User: What is the target, and where is its site?

Advisor: It is riboflavin kinase from Staphylothermus marinus. The site spans strands, loops, the N-terminus and a helical stretch near the C-terminus. Structures and outcomes here are computed, not measured, so every verdict on binding is a prediction.

User: Here is the target sequence: MPIKLKGKIVSGLGVGAKYVQLYRGVFNKYLGIDPYPGTLNIDIGQDFFIYTKKLKAKIIPPPRKGLGCVLAYPGILMGIKIYVIKPCITNHGRNILEIISDKNLRKTLNLKDNDIVEIIIYDEEDYSYI

And the starting antibody Fv: VH: QVQLQESGPGLVKPSETLSLTCTVSGFLSSKDNLHWVRQAPGKGLEWLGVIRVSGRARYNTPFTSRLTISVDTSKNQFSLKLSSVTAADTAVYYCARSDLGYFDHWGQGTLVTVSS VL: EIVLTQSPDFQSVTPKEKVTITCRASQSVTNPLHWYQQKPDQSPKLLIKHATTLESGIPSRFSGSGSGTDFTLTINSLEAEDAATYYCQQGLTPPPTFGQGTKLEIK

Co-folded model of the target and the binder:
């Protein structure tokens, strides 16, 4: 059963573009997307860890020695395919979801800080229906 | 442009296996979902199952014991086998492609009649 | 699974009139519901995706609306070629499901 979450769009730290670009190759190889360099950040007001126990993430290996692996959860935001990403080695700081897509989500969907959005997050098995 | 075309026997005897092939022309990416949908005469549309190009298949619950969907990427084909058919399996069978949960390409459909 | 219930099952309609077909979902569908037209002896044809977005090449007399559980397909000025069966469909909550269909006839 897919998971539906509401959240508030928040300003990022400004470093998302750098990290997405650093991982671009592995995101392309393992997720099949060429990601827009940046993340959309969504505050869901609760710990995402509640859901990660029940979801099978795609495990993305580090692009080179010294970098961490990434967990990716497939999803949908307003009709656009997305991935929620998080580092493999930490569960802290868990109310903010970082979202990547092959599109500039703010521009494409005309999203602003404090807008409320709903996302659907899939188990990889359920994603095969989409 | 992706085009889909069903092929297979139009008549199948009860208790035998219904076997259909969908030939895909055009570009087919690893992210495409390839479906079988059927329509009994005078009735609505019924989703049977889906396969990804990787070979992973999922089936509608009533068909899990009788239905197999497979893909042959070397021939750009995917296929349906439905075992132990009865008259209730008489239908037009469509292959279709989906993106984001809607079906944007459909084959012409092929009528399969289950009759002795 | 999500059950889609269309209304009416059948309607005899006069050309140039406004026609409304409804689709009710058994639970809230977060993302849009899709609409298909099927003419006799033809495959289904996508009309509207994401509840409101008209597919390329579809006449502007067709429109869609709704959210949550209640969705509507509207034909603003019916033409004779619109005689067909119409289906709603959802696919973002597996498994994909269709409404039972609404048949429109002219006259």
């Amino acid at each position: 059963m897919p998971i539906k979450l509401k959240g508030k769009i928040v300003s990022g730290l400004g470093v998302g573009a750098k990290y997405v670009q650093l991982y671009r190759g592995v995101f392309n190889k393992y997720l099949g997307i060429d990601p827009y360099p940046g993340t959309l950040n969504i505050d869901i007001g609760q710990d995402f860890f509640i859901y990660t126990k029940k979801l099978k993430a795609k495990i993305i290996p580090p692009p080179r020695k010294g970098l961490g692996c990434v967990l990716a959860y497939p999803g949908i935001l307003m009709g656009i395919k997305i991935y929620v990403i998080k580092p493999c080695i930490t569960n802290h700081g868990r109310n903010i979801l970082e979202i990547i897509s092959d599109k500039n989500l703010r521009k494409t969907l005309n999203l602003k800080d404090n807008d409320i959005v709903e996302i659907i997050i899939y188990d990889e098995e359920d994603y095969s229906y989409i | 442009q992706v085009q889909l075309q069903e092929s297979g026997p139009g008549l199948v005897k009860p208790s035998e296996t219904l076997s259909l092939t969908c030939t895909v022309s055009g570009f087919l990416s690893s992210k495409d979902n390839l479906h079988w949908v059927r329509q009994a005469p005078g009735k609505g549309l019924e989703w049977l199952g889906v396969i990804r190009v990787s070979g992973r298949a999922r089936y509608n619950t009533p068909f899990t014991s009788r239905l197999t969907i497979s893909v042959d990427t070397s021939k750009n084909q995917f296929s349906l086998k439905l075992s132990s058919v009865t008259a209730a399996d008489t239908a037009v069978y469509y292959c279709a492609r989906s993106d984001l949960g809607y079906f944007d390409h459909w084959g012409q459909g092929t009528l399969v009649t289950v009759s002795s | 699974e999500i059950v889609l219930t269309q209304s009416p099952d059948f309607q005899s309609v006069t050309p140039k009139e406004k026609v409304t077909i409804t689709c009710r979902a058994s639970q809230s569908v977060t993302n849009p519901l899709h609409w298909y037209q099927q003419k006799p002896d033809q495959s289904p044809k996508l009309l509207i995706k994401h509840a409101t977005t008209l597919e390329s090449g579809i006449p502007s007399r067709f429109s869609g609306s709704g959210s949550g559980t209640d969705f509507t397909l509207t034909i603003n000025s019916l033409e004779a070629e619109d005689a067909a069966t119409y289906y709603c469909q959802q696919g973002l909550t597996p498994p994909p499901t269709f409404g039972q269909g609404t048949k429109l006839e002219i006259k």

Numbering runs sequentially along each chain. The starting model has no reliable pose, so the contacts of VH Leu100 and VL Thr30 are unknown. Is VH p.Leu100Ile/VL p.Thr30Val an upgrade?

Advisor: No, a predicted downgrade. The pose stays uncertain, so contacts cannot explain it. The start remains the working design.

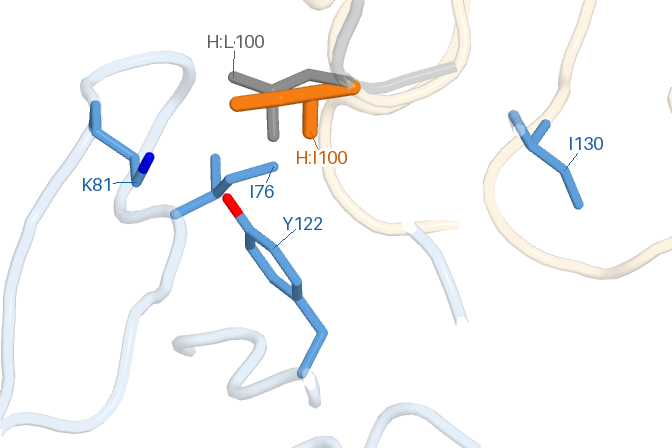
VH p.Leu100Ile near target Ile76, Lys81 and Tyr122, with the old binder overlaid on the new pose, the old side chain gray, the new orange and target residues blue. Only one of the repeated predictions is pictured each time, with dashes for its possible hydrogen bonds; the text counts only contacts that most of the models share.

User: At the same unplaced residues, does VH p.Leu100Trp/VL p.Thr30Gln compromise recognition of the target?

Advisor: No, predicted recognition is about the same. There is still no dependable pose, and neither change is kept.

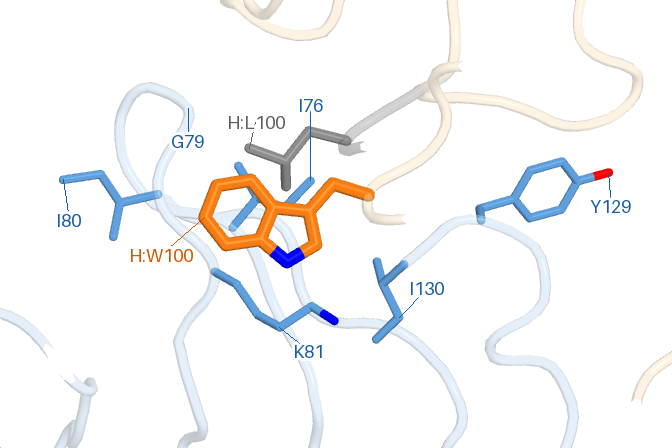
VH p.Leu100Trp near target Ile76, Lys81 and Tyr129.

User: VH Arg52, in CDR-H2, also has no known contacts. Is VH p.Arg52Lys likely to be harmful to binding?

Advisor: No, likely beneficial in the model. A credible pose appears, with Lys52 against target Ser128. Lysine keeps the positive charge, and its smaller tip may fit better beside the helix. It joins the working design.

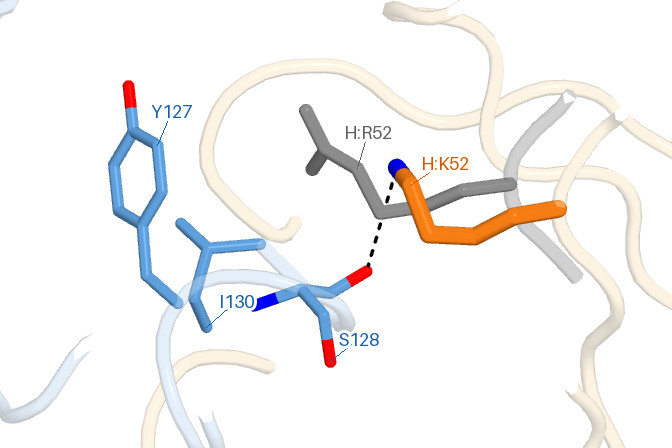
VH p.Arg52Lys near target Tyr127, Ser128 and Ile130.

User: Now VH Leu100, in CDR-H3, rests against target Ile76 and Lys81, while VL Thr30, in CDR-L1, grazes target Lys4 and Ile120. Is VH p.Leu100Ile/VL p.Thr30Val an upgrade this round?

Advisor: No, again a predicted downgrade, and the pair is dropped. The pose becomes unreliable, and neither change can be blamed alone.

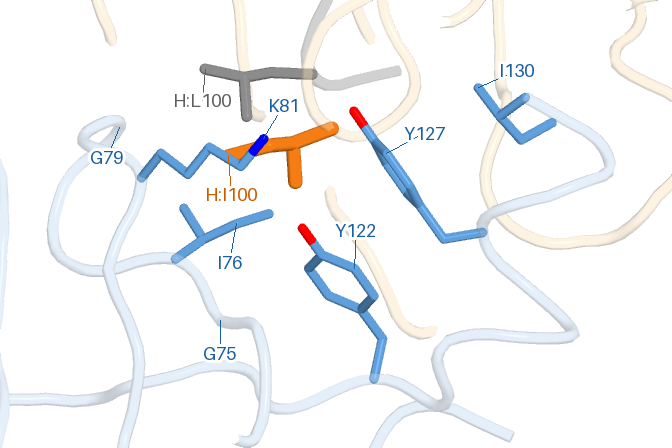
VH p.Leu100Ile near target Ile76, Gly79 and Lys81.

User: Starting from that leucine on target Ile76 and Lys81, does VH p.Leu100Phe compromise recognition?

Advisor: No, predicted recognition is essentially unaffected, though the pose is too uncertain to place the ring. Leucine stays.

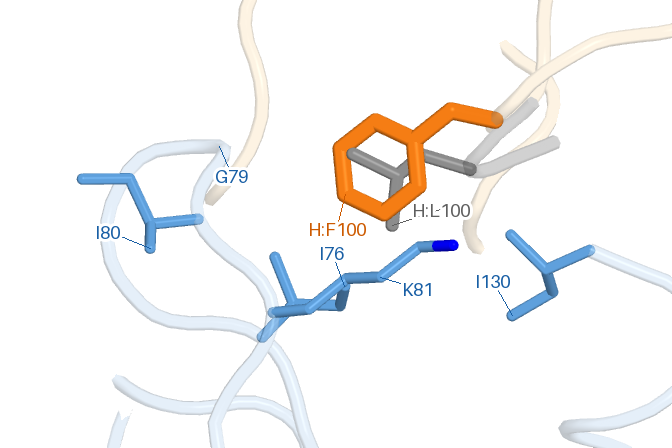
VH p.Leu100Phe near target Ile76, Ile80 and Lys81.

User: VH Leu100 has those same partners, and VL Asn31, in CDR-L1, has no steady one. Is VH p.Leu100Tyr/VL p.Asn31Val likely to harm binding?

Advisor: Yes, it is predicted to be harmful. With no trustworthy pose, the cause is unclear. Both changes are discarded.

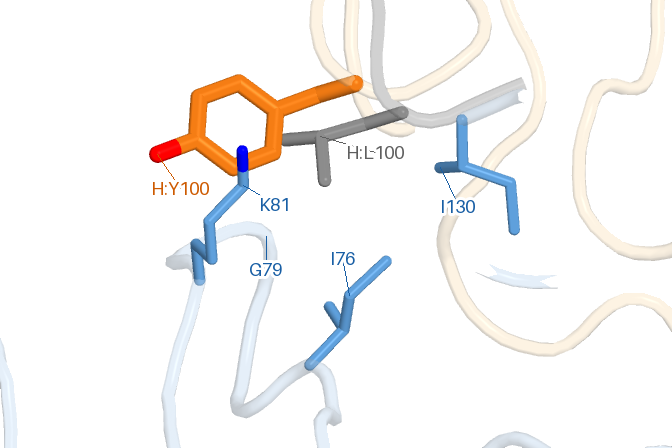
VH p.Leu100Tyr near target Ile76, Gly79 and Lys81.

User: VH Phe103, in CDR-H3, makes no lasting contact, and VL Gly91, in CDR-L3, brushes target Ile130. Is VH p.Phe103Leu/VL p.Gly91Ala an upgrade?

Advisor: No, a computed downgrade with an unsettled pose, so it is left out. These residues may support loop shape, but the contacts do not show that.

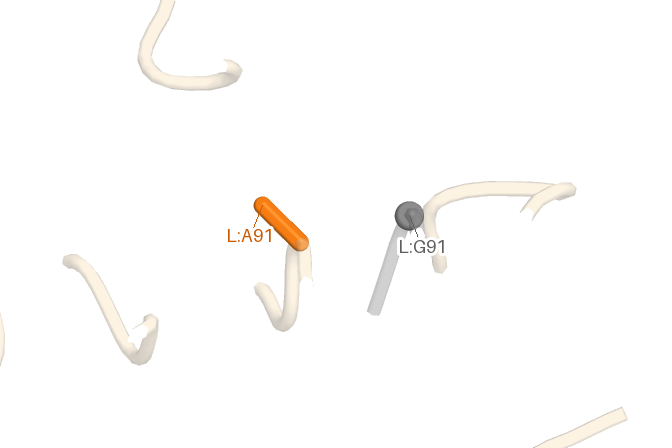
VL p.Gly91Ala, with no target residue close enough to draw.

User: VH Arg58, in CDR-H2, forms a salt bridge with target Glu125 and lies against Tyr129. VL His50, in CDR-L2, skims target Gly79. Does VH p.Arg58Ile/VL p.His50Val compromise recognition?

Advisor: Yes, predicted recognition is compromised, and the pose is doubtful. Losing the charge pair is a plausible cause, though the VL change may contribute. Neither is kept.

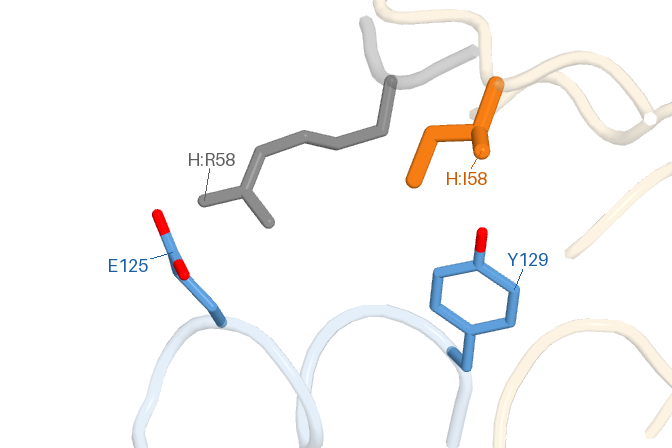
VH p.Arg58Ile near target Glu125 and Tyr129.

User: VL Asn31 still lacks a steady partner. Is VL p.Asn31Phe likely to be harmful to binding?

Advisor: Yes, harm is predicted, so asparagine stays. No clear pose emerges; perhaps a rigid ring is hard to accommodate here.

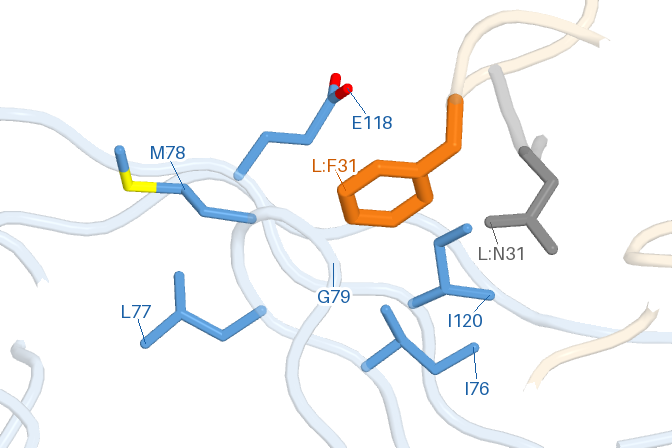
VL p.Asn31Phe near target Met78, Gly79 and Glu118.

User: VH Arg58 engages target Glu125 and Tyr129, and VH Gly101, in CDR-H3, just reaches target Ile130. Is VH p.Arg58Phe/VH p.Gly101Tyr an upgrade?

Advisor: No, a modeled downgrade without a dependable pose. Phenylalanine cannot form the salt bridge, and tyrosine may crowd the loop; either could matter. The working design stands.

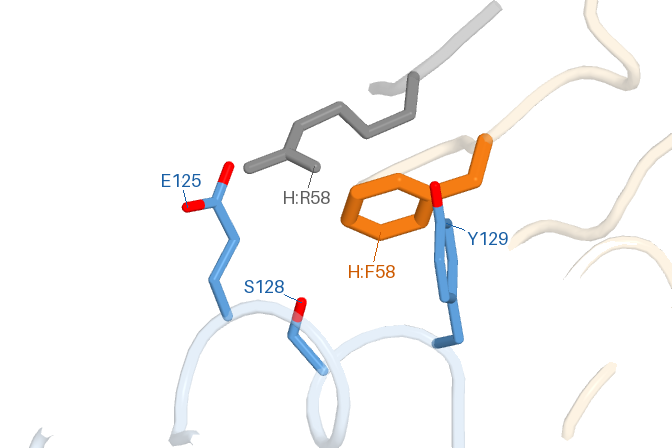
VH p.Arg58Phe near target Glu125, Ser128 and Tyr129.

User: VL Thr30 grazes target Lys4 and Ile120, and VL Thr93, in CDR-L3, leans on target Met1. Does VL p.Thr30Tyr/VL p.Thr93Ser compromise recognition?

Advisor: Yes, modeled recognition suffers, and both are dropped. The pose is too uncertain to say whether added bulk or the lost methyl group is responsible.

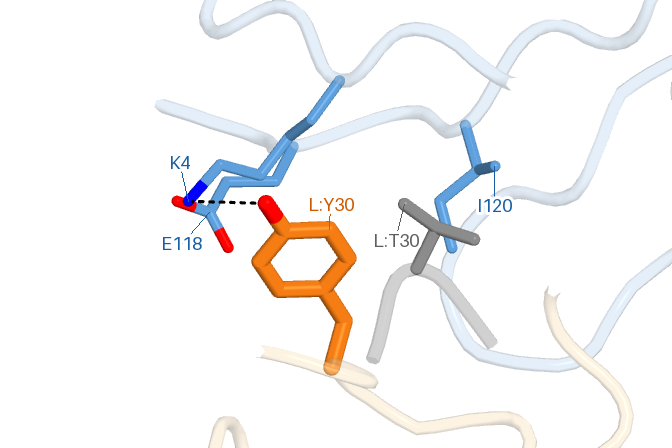
VL p.Thr30Tyr near target Lys4, Glu118 and Ile120, with the old binder overlaid on the new pose.

User: VL Pro32, in CDR-L1, has no consistent target contact. Is VL p.Pro32Met likely to harm binding?

Advisor: No, it is predicted to be beneficial and is carried forward. Met32 only brushes target Ile76 and Gly79, but the pose shifts. VH Asn33 and Lys52 settle against target Tyr129, and VH Arg58 gains a salt bridge to target Asp126. VL Leu92 and Thr93 lose their packing with target Ile130 and Met1, respectively. Replacing the rigid proline may let the antibody seat itself better.

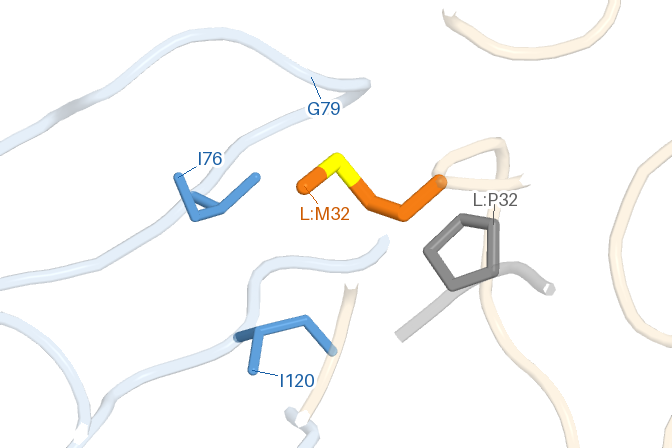
VL p.Pro32Met near target Ile76, Gly79 and Ile120.

User: VL Thr30 now sits against target Glu118 and Ile120. VL Asn31 contacts target Met78 and hydrogen-bonds to its backbone and that of Gly79. Is VL p.Thr30Val/VL p.Asn31Gln an upgrade?

Advisor: Yes, a large predicted upgrade, and both are kept. Val30 nestles among target Lys4, Glu118 and Ile120, while Gln31 loses the hydrogen bonds and merely skims target Met78 and Glu118. VH Arg56 gains contact with target Tyr129, VH Arg58 a salt bridge to target Glu125, and VL Met32 packing against target Ile76. Valine may suit the isoleucine and the nonpolar stems of its charged neighbors, but the two changes cannot be credited separately.

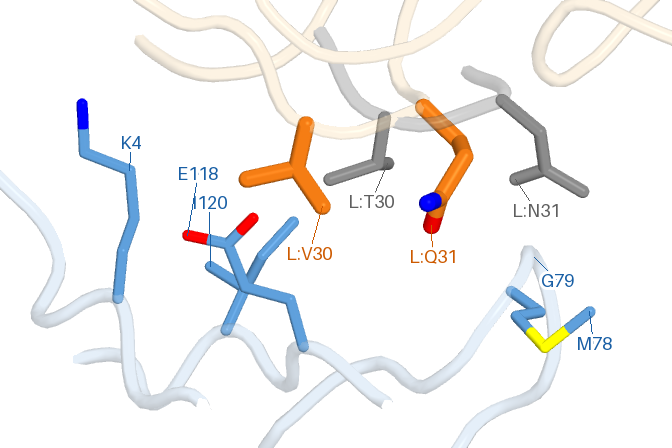
VL p.Thr30Val/VL p.Asn31Gln near target Lys4, Met78, Glu118 and Ile120.

User: VH Leu34, in CDR-H1, has no steady contact. VH Arg56, in CDR-H2, pairs with target Glu125, hydrogen-bonds to Ser128 and rests on Tyr129. VH Leu100 meets target Lys81. Does VH p.Leu34Phe/VH p.Arg56Lys/VH p.Leu100Ile compromise recognition?

Advisor: No, predicted recognition improves slightly, and all three enter the working design. Phe34 finds no steady partner, Lys56 keeps only the salt bridge, and Ile100 lies against target Gly79 and Lys81. VH Lys52 moves its hydrogen bond from the backbone of target Ser128 to the side chain. VH Asn33 loses its bond to the target Ile130 backbone, and VL Met32 its packing with target Ile76. No single change clearly explains the small gain.

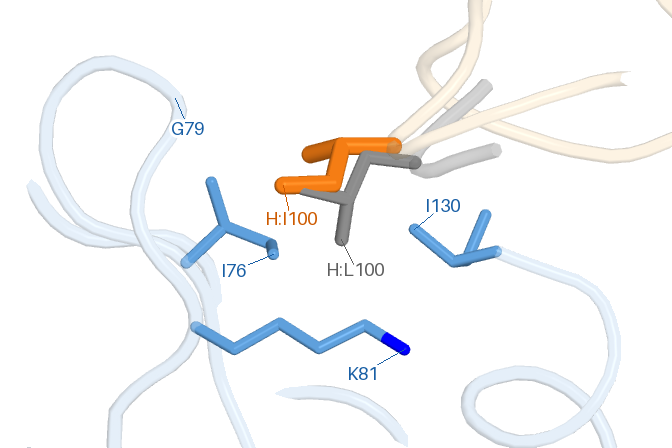
VH p.Leu100Ile near target Ile76, Gly79, Lys81 and Ile130.

User: VL Met32 rests on target Ile120. Is VL p.Met32Thr likely to be harmful to binding?

Advisor: No, it is predicted to be neutral, and methionine stays. Thr32 lightly touches target Ile76 and Ile120. Other contacts may balance out: VH Lys52 replaces VH Lys56 in pairing with target Glu125, and VH Asn33 loses target Tyr129, while VH Lys31 and Ser98 gain hydrogen bonds to the target backbone.

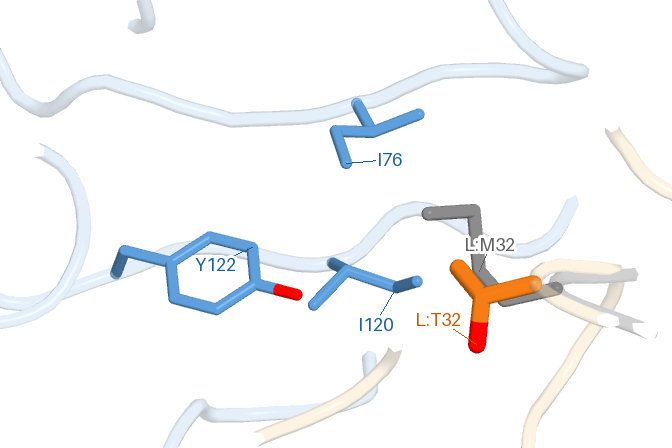
VL p.Met32Thr near target Ile76, Ile120 and Tyr122.

User: VH Lys31, in CDR-H1, grazes target Gly32, and VH Lys56 pairs with target Glu125. Is VH p.Lys31Glu/VH p.Lys56Arg an upgrade?

Advisor: No, more of a predicted sidegrade, and it is not adopted. Glu31 just reaches target Lys81, and Arg56 preserves the salt bridge. The first position seems peripheral, and the second appears to accept either positive side chain.

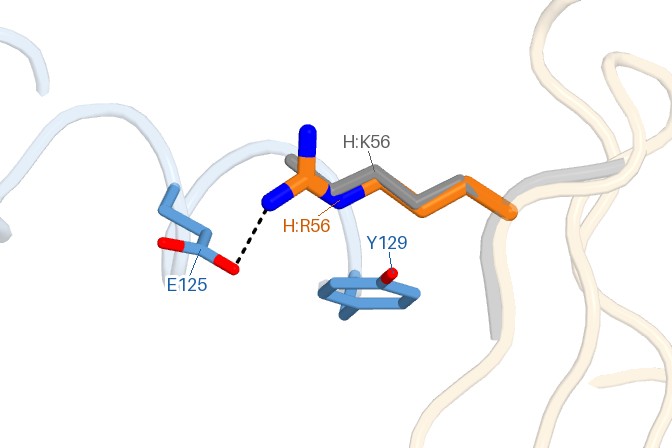
VH p.Lys56Arg near target Glu125 and Tyr129.

User: VL Val30 sits among target Lys4, Glu118 and Ile120. Does VL p.Val30Phe compromise recognition?

Advisor: Yes, predicted recognition is severely compromised, so valine stays. Phe30 keeps target Lys4 and Ile120 but trades Glu118 for Ile3. Across the interface, VH Lys52 loses its packing and side-chain hydrogen bond with target Ser128, bonding to the backbone instead. The ring is probably too bulky and disturbs the wider fit.

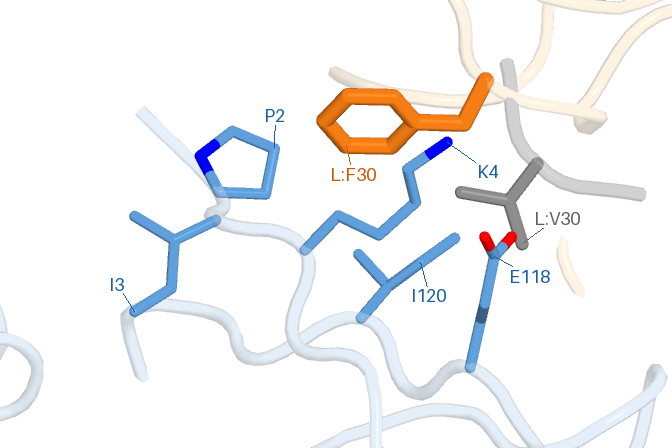
VL p.Val30Phe near target Ile3, Lys4, Glu118 and Ile120.

User: VH Ala57, in CDR-H2, brushes target Tyr129, and VL Val30 retains target Lys4, Glu118 and Ile120. Is VH p.Ala57Ser/VL p.Val30Tyr likely to harm binding?

Advisor: Yes, it is predicted to be very harmful, and neither change is kept. The Ser57 backbone hydrogen-bonds to target Tyr129. Tyr30 bonds to the target Pro2 backbone but loses Glu118, and VH Asn33 trades its bonds to the backbone of target Ser128 and Tyr129 for one to Ile130. The resemblance to the phenylalanine round suggests that bulk outweighs the new bonds, though serine's role is not isolated.

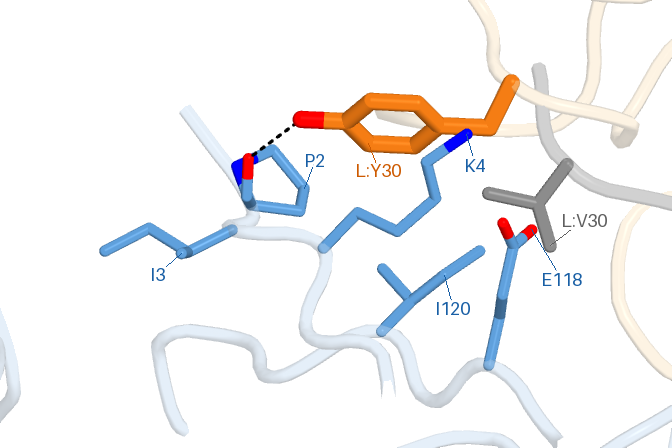
VL p.Val30Tyr near target Pro2, Lys4, Glu118 and Ile120.

User: Which design is best overall?

Advisor: The working design from round fourteen, which has a confidently modeled interface and is predicted to be far better than the start. It carries VH p.Leu34Phe/p.Arg52Lys/p.Arg56Lys/p.Leu100Ile and VL p.Thr30Val/p.Asn31Gln/p.Pro32Met.

Its sequence is: VH: QVQLQESGPGLVKPSETLSLTCTVSGFLSSKDNFHWVRQAPGKGLEWLGVIKVSGKARYNTPFTSRLTISVDTSKNQFSLKLSSVTAADTAVYYCARSDIGYFDHWGQGTLVTVSS VL: EIVLTQSPDFQSVTPKEKVTITCRASQSVVQMLHWYQQKPDQSPKLLIKHATTLESGIPSRFSGSGSGTDFTLTINSLEAEDAATYYCQQGLTPPPTFGQGTKLEIK

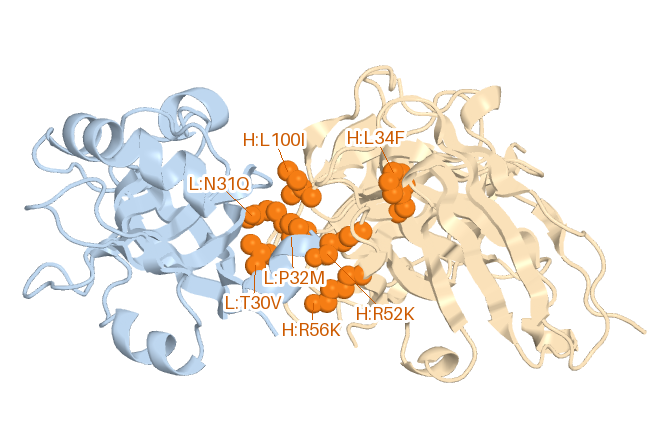
The whole final complex, with the target pale blue, the binder pale orange and side chains that differ from the start as orange spheres.

User: What does this target want from a binder?

Advisor: At the C-terminal helix, the predictions favor positive charge: VH Arg58 facing target Glu125 and Asp126, lysine or arginine at VH 56, and lysine over arginine at VH 52 beside target Ser128. VH Asn33, Val50, Lys52 and Arg58 gather around target Tyr129.

On the strands, they favor moderately sized nonpolar side chains: VL Val30 among target Lys4, Glu118 and Ile120, VL Met32 and Leu92 against that same isoleucine, and VH Ile100 by target Lys81. Threonine does about as well at VL 32. VL Gln27 and Thr93 cover target Met1.

They disfavor aromatic rings at VL 30 above all, as well as phenylalanine at VL 31 and, judging only from paired changes, removing the charge at VH 58. Context also matters: VH Ile100 and VL Val30 fare worse as a pair in early rounds, yet both belong to the best predicted design once other residues have changed.